A tyrosine on one of the target's strands sat in the middle of this site, where a nanobody's CDR3 loop met both its side chain and its backbone. The target was a PylC N-terminal domain-containing protein from Mucilaginibacter, possibly just one domain of it.

Target sequence: MKVLITGASSAAAYQLKSKIGAQQVILGDYTDLPGVMLQSGQMIKLPEPADPAYVHKILSLCMDRGITHVYTTQQTEFELLHQANQLFEEYGINILAATDEIR

Starting nanobody: QVKLEESGGGLVQAGRSLRLSCAASEHSFSKLTMGWFRQAPGKERESVAVIVSKNDRTSYADSVKGRFTISRDNAKKTLYLQMNSLKPEDTAVYYCAASRGVSLIFDSWGQGTQVTVSS

A model of the two together, with the target as the first chain:
């Protein structure tokens, strides 16, 4: 199973990564990332939540990389993706909010 | 929290098999995502096998694929790990873990059971 965690520069993302373990975790962020991080494959650039195609672009990215779980660190990300939760579930992709996992 | 209790560990010769069990005190057992983890001395705990709620999708660490099988019996509220073709490298404390729903962040853990594989 592969996991995507959003908000790659946030403390929440690293706290989640430590709780899931190192195996097959991908960090991503829609903000600008250092080019070294993107080229190393440690992090990926995400579509912006304001993008009209945000949901489809996240779905396509998940399908291309074999992602089965998405932990969102921003409320806007969660709300947009969860509105399409049935679509993601049809592709075997689970959408989760980081706030439900960290206390 | 879900109370979890592992059993079935012990000393076993390399090439032999062992089955671990994990009993859960949870009425909604089938809604749990569960997994087996292990920790060898001086190493970090690692994921061995996971079974996700809903569709019982499984995943395995590369080091155990084809040798270990995770399964569960919902009527007995028990998770299993069948460990075949054991190697000395499989020596560790094995932990059962659970989370509610589909999350891979486990918040319930057993006490662990020792598995020692001699050559």
């Amino acid at each position: 199973m592969k996991v995507l965690i959003t908000g790659a520069s946030s403390a929440a993302a690293y706290q989640l990564k430590s709780k899931i373990g190192a195996q097959q975790v991908i960090l991503g962020d829609y903000t600008d990332l250092p080019g070294v991080m993107l080229q190393s494959g440690q992090m990926i650039k995400l579509p912006e939540p304001a993008d009209p195609a945000y949901v489809h672009k996240i779905l396509s990215l998940c399908m291309d990389r074999g992602i089965t779980h998405v932990y969102t660190t921003q409320q806007t990300e969660f709300e947009l993706l969860h509105q399409a939760n049935q679509l993601f579930e049809e592709y075997g992709i689970n959408i989760l909010a980081a706030t439900d996992e960290i206390r | 929290q879900v109370k979890l209790e592992e059993s079935g560990g012990g000393l076993v010769q390399a090439g032999r098999s062992l089955r671990l069990s994990c009993a859960a005190s949870e009425h909604s057992f089938s809604k749990l995502t569960m997994g087996w983890f292990r920790q060898a001395p001086g190493k970090e705990r690692e994921s061995v096998a996971v079974i996700v709620s809903k569709n019982d999708r499984t995943s395995y660490a590369d080091s155990v694929k084809g040798r270990f099988t995770i399964s569960r019996d919902n009527a007995k509220k028990t998770l299993y790990l069948q460990m075949n073709s054991l190697k000395p490298e499989d020596t560790a404390v094995y932990y059962c873990a659970a989370s509610r729903g589909v999350s891979l962040i486990f918040d319930s853990w057993g006490q662990g059971t020792q598995v020692t594989v001699s050559s």

The structures were predicted, and every effect on binding was judged from how a model rated the interface, not from experiment.

That tyrosine was Y71. Nanobody CDR3 residues 102 to 105 lay against it and nearby target residues, while CDR2 reached target M1, E89 and G92. Numbering is sequential along each chain, not by an antibody scheme. Each mutant was built from and compared with the reference, the best design up to then.

## Mutant 1: position 105

The first mutation was I to L at position 105, where isoleucine packed against target K19, I20, Y71 and E101. Predicted binding was reduced. Leucine reached L16 but left Y71, and nanobody R57 lost its hydrogen bond to target G92. Isoleucine's shape probably suited the space between helix and strand better.

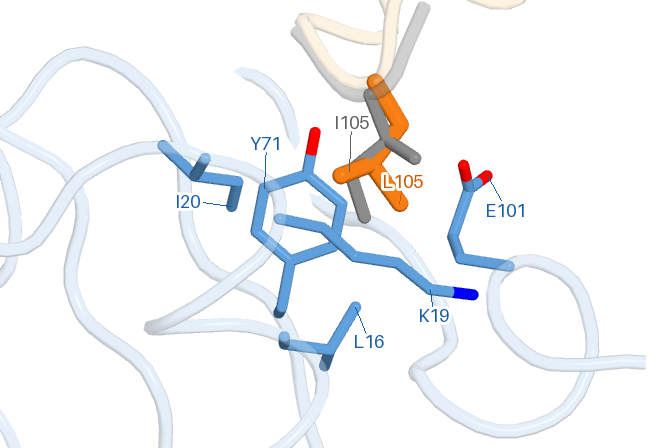
I to L at position 105 near target L16, K19, I20 and Y71, with the old side chain gray, the new one orange and the target blue. Each close-up shows one of several predicted models, with close polar atoms joined by dashes; the text counts only contacts that most of the models share.

## Mutant 2: positions 59 and 104

S to F at position 59 came with L to V at position 104. Both old residues touched target M1, and the leucine also contacted H69 and hydrogen-bonded to Y71 through its backbone. Predicted binding was essentially unchanged, so the reference stayed. Valine kept leucine's contacts and phenylalanine added target T68, while nanobody V52 lost M1. The mutations may have been neutral or may have offset each other.

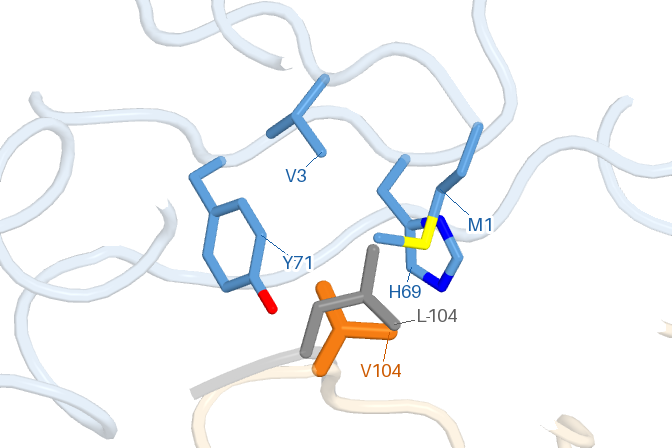
L to V at position 104 beside target M1, V3, H69 and Y71.

## Mutant 3: position 104

L to R at position 104 put a charge where leucine had rested on target M1 and H69. The mutant was predicted to bind far worse, and no reliable complex emerged. A long, charged side chain was probably hard to bury there.

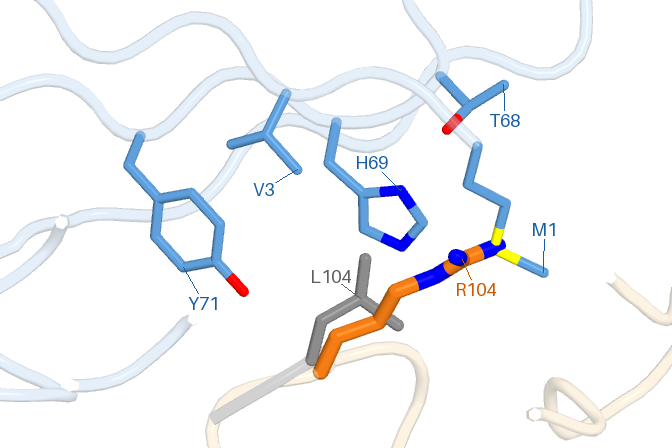
L to R at position 104, overlaid on the earlier pose, with target M1, H69 and Y71.

## Mutant 4: position 102

V to A at position 102 shortened a residue that packed against target N94 and hydrogen-bonded to H69 through its backbone. It underperformed in silico. Alanine kept these contacts, and nanobody F37, L104 and F106 newly met target G21. The contacts did not explain the drop, though alanine would bury less surface.

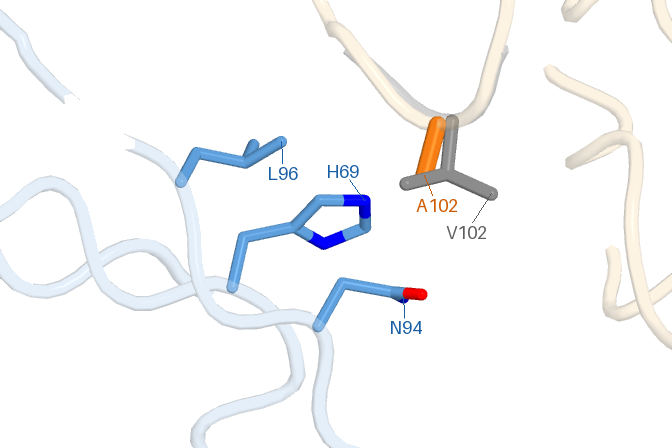
V to A at position 102 with target H69, N94 and L96.

## Mutant 5: position 57

R to D at position 57 reversed the charge of a CDR2 residue that touched target M1 and hydrogen-bonded to the G92 backbone. This was expected to reduce affinity. Aspartate made no lasting contact, although nanobody F37 and S47 picked up target G21. It presumably lacked the reach, and it could not donate arginine's hydrogen bond.

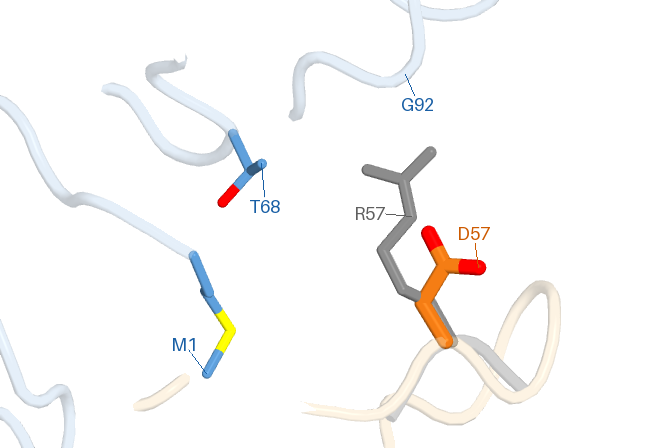
R to D at position 57 near target M1, T68 and G92.

## Mutant 6: positions 57 and 102

R to K at position 57 was paired with V to S at position 102. Arginine had engaged target M1 and G92, and valine H69 and N94. Predicted binding fell sharply, with no dependable pose. Lysine has fewer hydrogen-bonding options than arginine and serine offers little packing, so either could have been responsible.

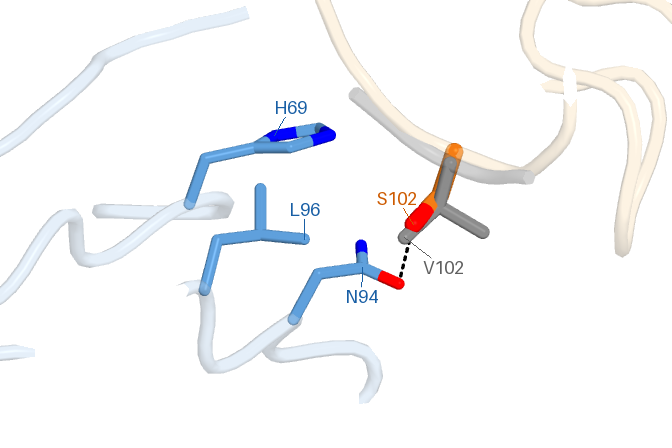
V to S at position 102 next to target H69, N94 and L96.

## Mutant 7: position 104

L to H at position 104 introduced a ring where leucine met target M1 and H69. It underperformed badly in silico, and the model could not place it confidently. A rigid, polar ring likely fitted poorly in a spot that had accepted leucine and valine.

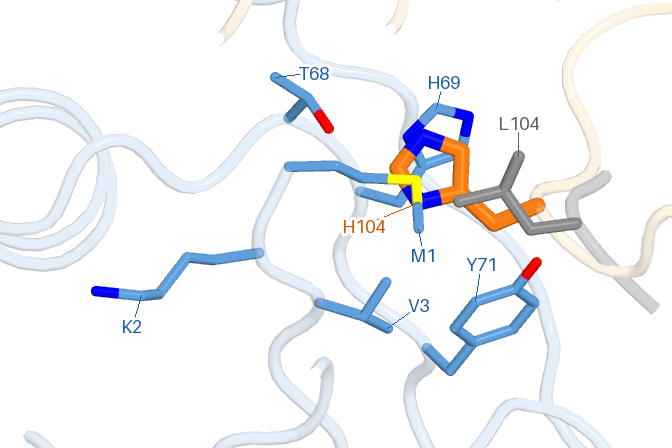
L to H at position 104 among target M1, V3, H69 and Y71.

## Mutant 8: positions 52 and 104

V to N at position 52 and L to F at position 104 replaced residues that both leaned on target M1, the leucine also on H69. The pair was expected to reduce affinity greatly and gave no trustworthy pose. Asparagine's polarity, phenylalanine's bulk or both may have disrupted the packing around M1.

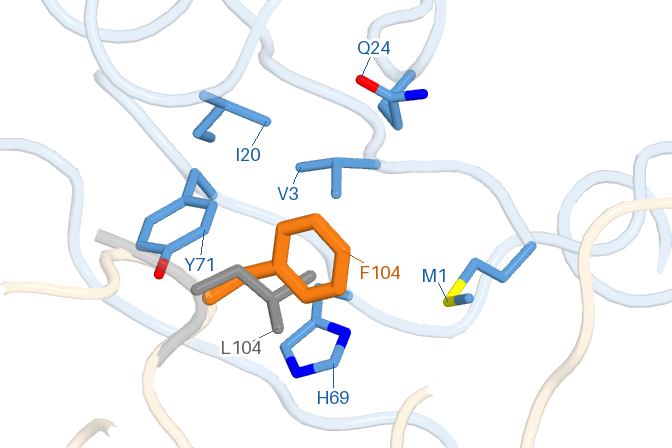
L to F at position 104 with target M1, I20, H69 and Y71.

## Mutant 9: positions 55 and 104

N to R at position 55, which had no steady target contact, accompanied L to V at position 104, beside target M1 and H69. Predicted binding was improved, and both mutations entered the reference.

In a shifted pose, R55 formed a salt bridge with target E89, and V104 added packing against Y71. Nanobody R57 now hydrogen-bonded to the E89 backbone instead of G92's, while resting against G92, and nanobody V52 and S59 left M1. Extra positive charge near E89 and a compact residue at 104 plausibly worked together, but neither mutation was tested alone.

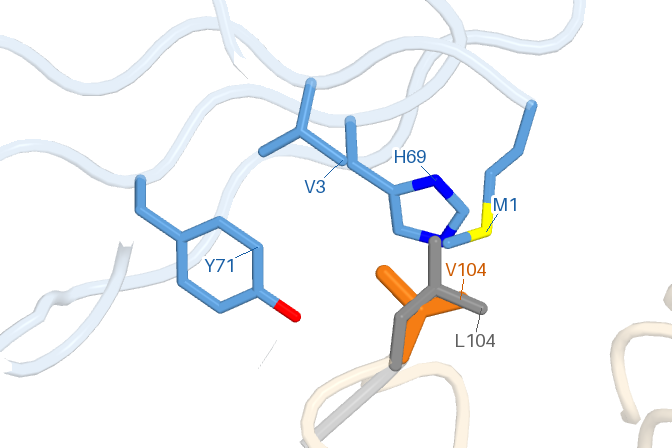
L to V at position 104 against target M1, V3, H69 and Y71.

## Mutant 10: positions 55 and 104

R to G at position 55 removed the side chain paired with target E89, and V to L at position 104 enlarged the one on M1, H69 and Y71. This mutant was predicted to bind much worse. The pose moved, and glycine made no stable contact. Leucine gained a backbone hydrogen bond to target G21 but stopped packing against Y71. Nanobody K54 and R57 also let go of E89, suggesting that CDR2 had lost its anchor.

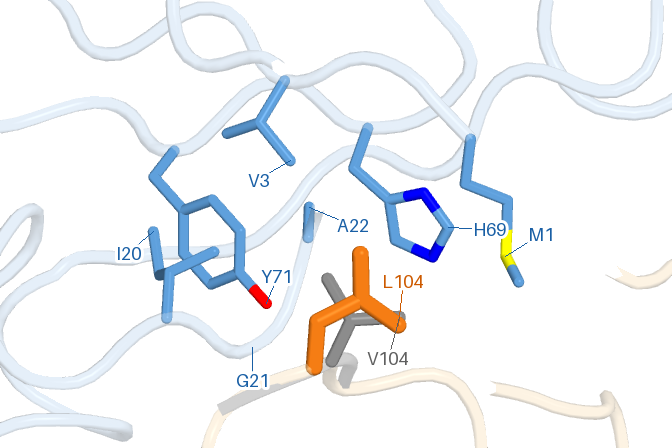
V to L at position 104 near target M1, G21, H69 and Y71.

## Mutant 11: positions 55 and 104

Next came R to I at position 55, the partner of target E89, and V to T at position 104, next to M1, H69 and Y71. Predicted binding was greatly reduced, and the pose was uncertain. Isoleucine cannot form a salt bridge and threonine brought a hydroxyl into a packed spot, but their effects could not be separated.

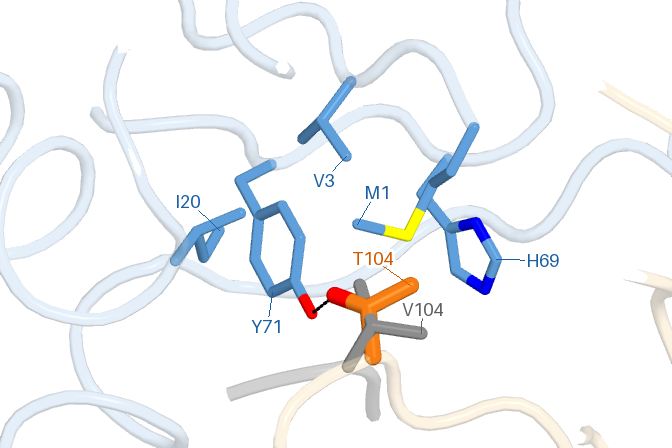
V to T at position 104 beside target M1, V3, H69 and Y71.

## Mutant 12: position 105

I to M at position 105 replaced a residue now touching target L16, K19, I20, Y71 and E101. Predicted binding stayed about level, and isoleucine was retained. Methionine held only K19, I20 and E101. Since leucine had also lost Y71 and fared worse, that contact alone could not explain both results; methionine's flexibility may have compensated.

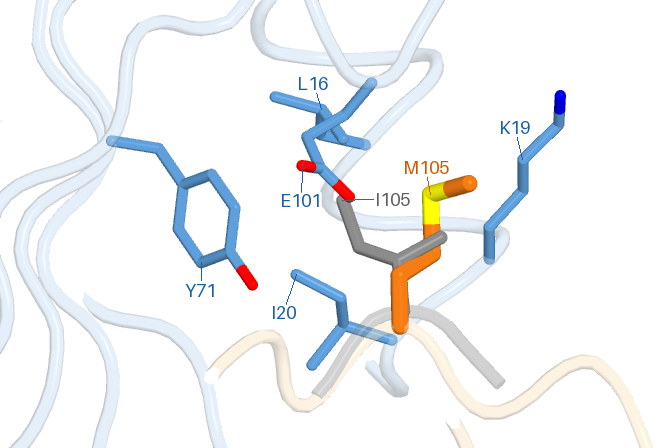
I to M at position 105 with target L16, K19, I20, Y71 and E101.

## Mutant 13: position 103

S to D at position 103 changed a residue hydrogen-bonded to target Y71 and E101. It underperformed by a wide margin in silico, with no convincing pose. Aspartate lacks serine's donor hydroxyl and would probably repel E101.

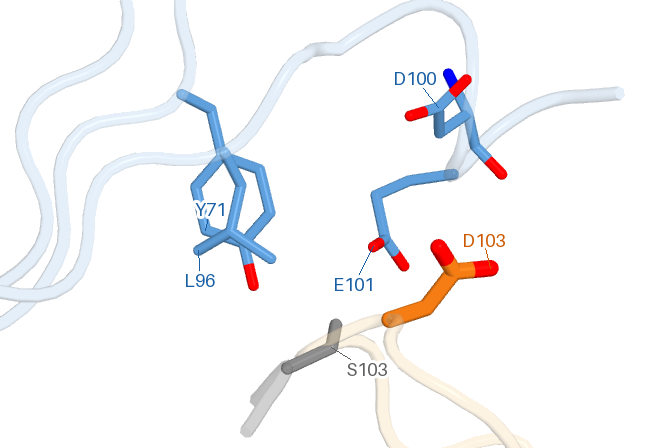
S to D at position 103, overlaid on the earlier pose, near target Y71, D100 and E101.

## Mutant 14: position 52

V to L at position 52 lengthened a residue that only grazed target H69 and N94. The mutation was expected to reduce affinity substantially. Leucine packed against H69, while nanobody R57 lost its packing with G92. The added bulk may have nudged CDR2 out of place.

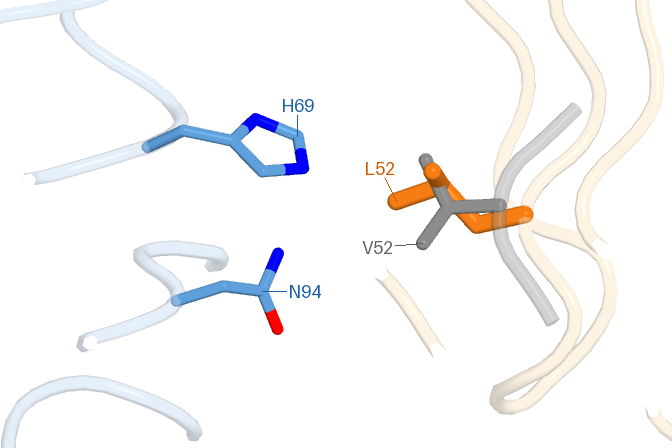
V to L at position 52 facing target H69 and N94.

## Mutant 15: position 103

S to T at position 103 added a methyl group to the residue bonded to target Y71 and E101. It outperformed the reference in silico and replaced it. The hydrogen bonds were the same, so no new contact accounted for the gain. Threonine's branching may have steadied the loop while preserving the hydroxyl.

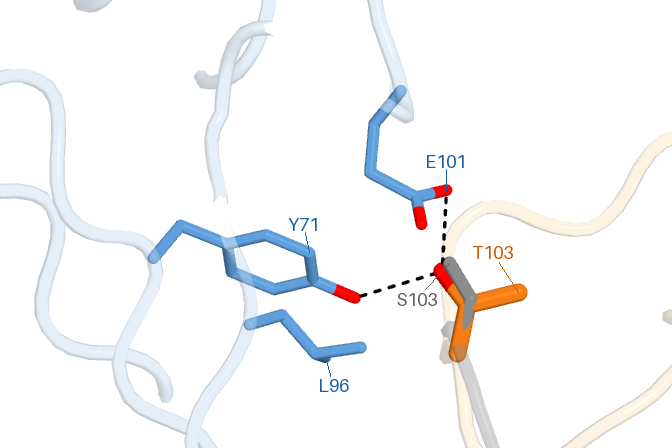
S to T at position 103 with target Y71, L96 and E101.

## Mutant 16: position 104

V to W at position 104 placed the largest side chain where valine touched target M1 and H69 and bonded to Y71 through its backbone. Predicted binding dropped steeply, and no credible pose was found. Tryptophan was probably too big to let the backbone approach Y71.

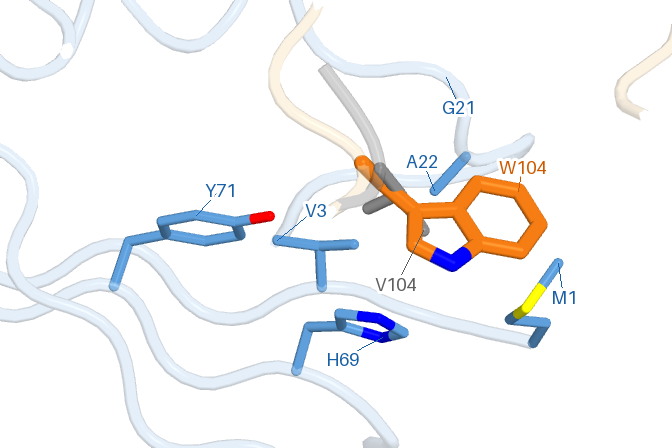
V to W at position 104 among target M1, G21, H69 and Y71.

## Mutant 17: positions 103 and 104

T to S at position 103 and V to L at position 104 restored the starting residues where threonine engaged target Y71 and E101, and valine M1, H69 and Y71. The mutant was predicted to bind worse. Both positions kept their contacts, while nanobody V52 regained M1 and S47 lost target Q24. Serine had already trailed threonine, so leucine's share was unclear.

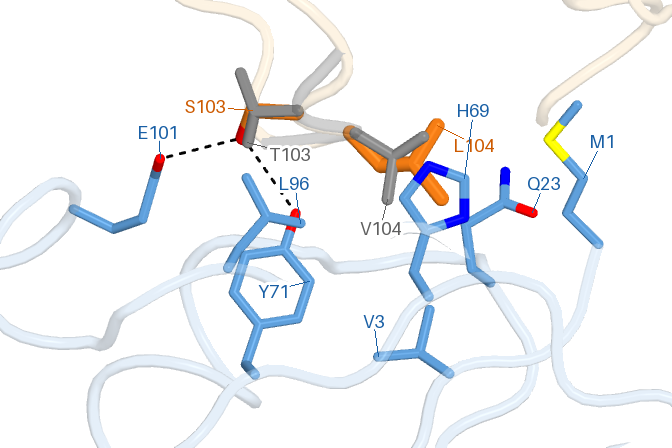
T to S at position 103 and V to L at position 104 with target M1, H69, Y71 and E101.

## The overall best design

Mutant 15 finished on top, carrying R55, T103 and V104. It was predicted to bind far better than the starting nanobody, with a confidently modelled interface.

Final sequence: QVKLEESGGGLVQAGRSLRLSCAASEHSFSKLTMGWFRQAPGKERESVAVIVSKRDRTSYADSVKGRFTISRDNAKKTLYLQMNSLKPEDTAVYYCAASRGVTVIFDSWGQGTQVTVSS

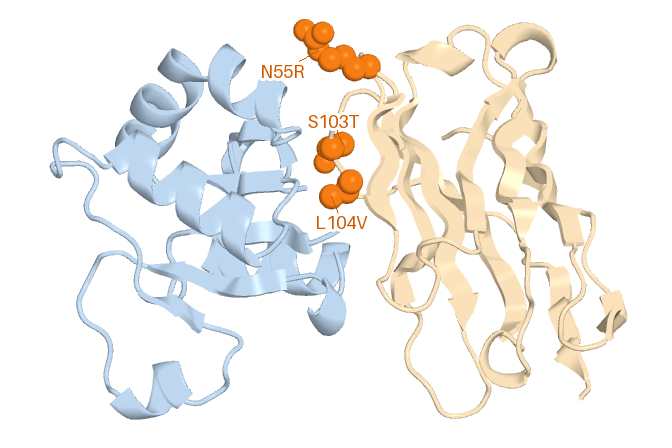
The final complex, with the target pale blue, the nanobody pale orange and side chains differing from the start as orange spheres.

The predictions favored a closely fitted CDR3 along target H69 and Y71. That meant valine at 102 against N94, and a hydroxyl at 103, preferably threonine, for Y71 and E101. Position 104 suited a compact aliphatic residue against M1 and H69, with valine in the best design, and 105 suited isoleucine or methionine against K19 and I20.

In CDR2, they favored basic residues near target E89, with K54 forming a salt bridge and R57 bonding to its backbone. R55 arrived with a predicted gain, although its own salt bridge was not among the final contacts. Nanobody V50 on M1 and framework S47 on Q24 completed the interface. The predictions argued against acids at 57 or 103, leucine at 52 or 105, trimming 102, and rings or a positive charge at 104.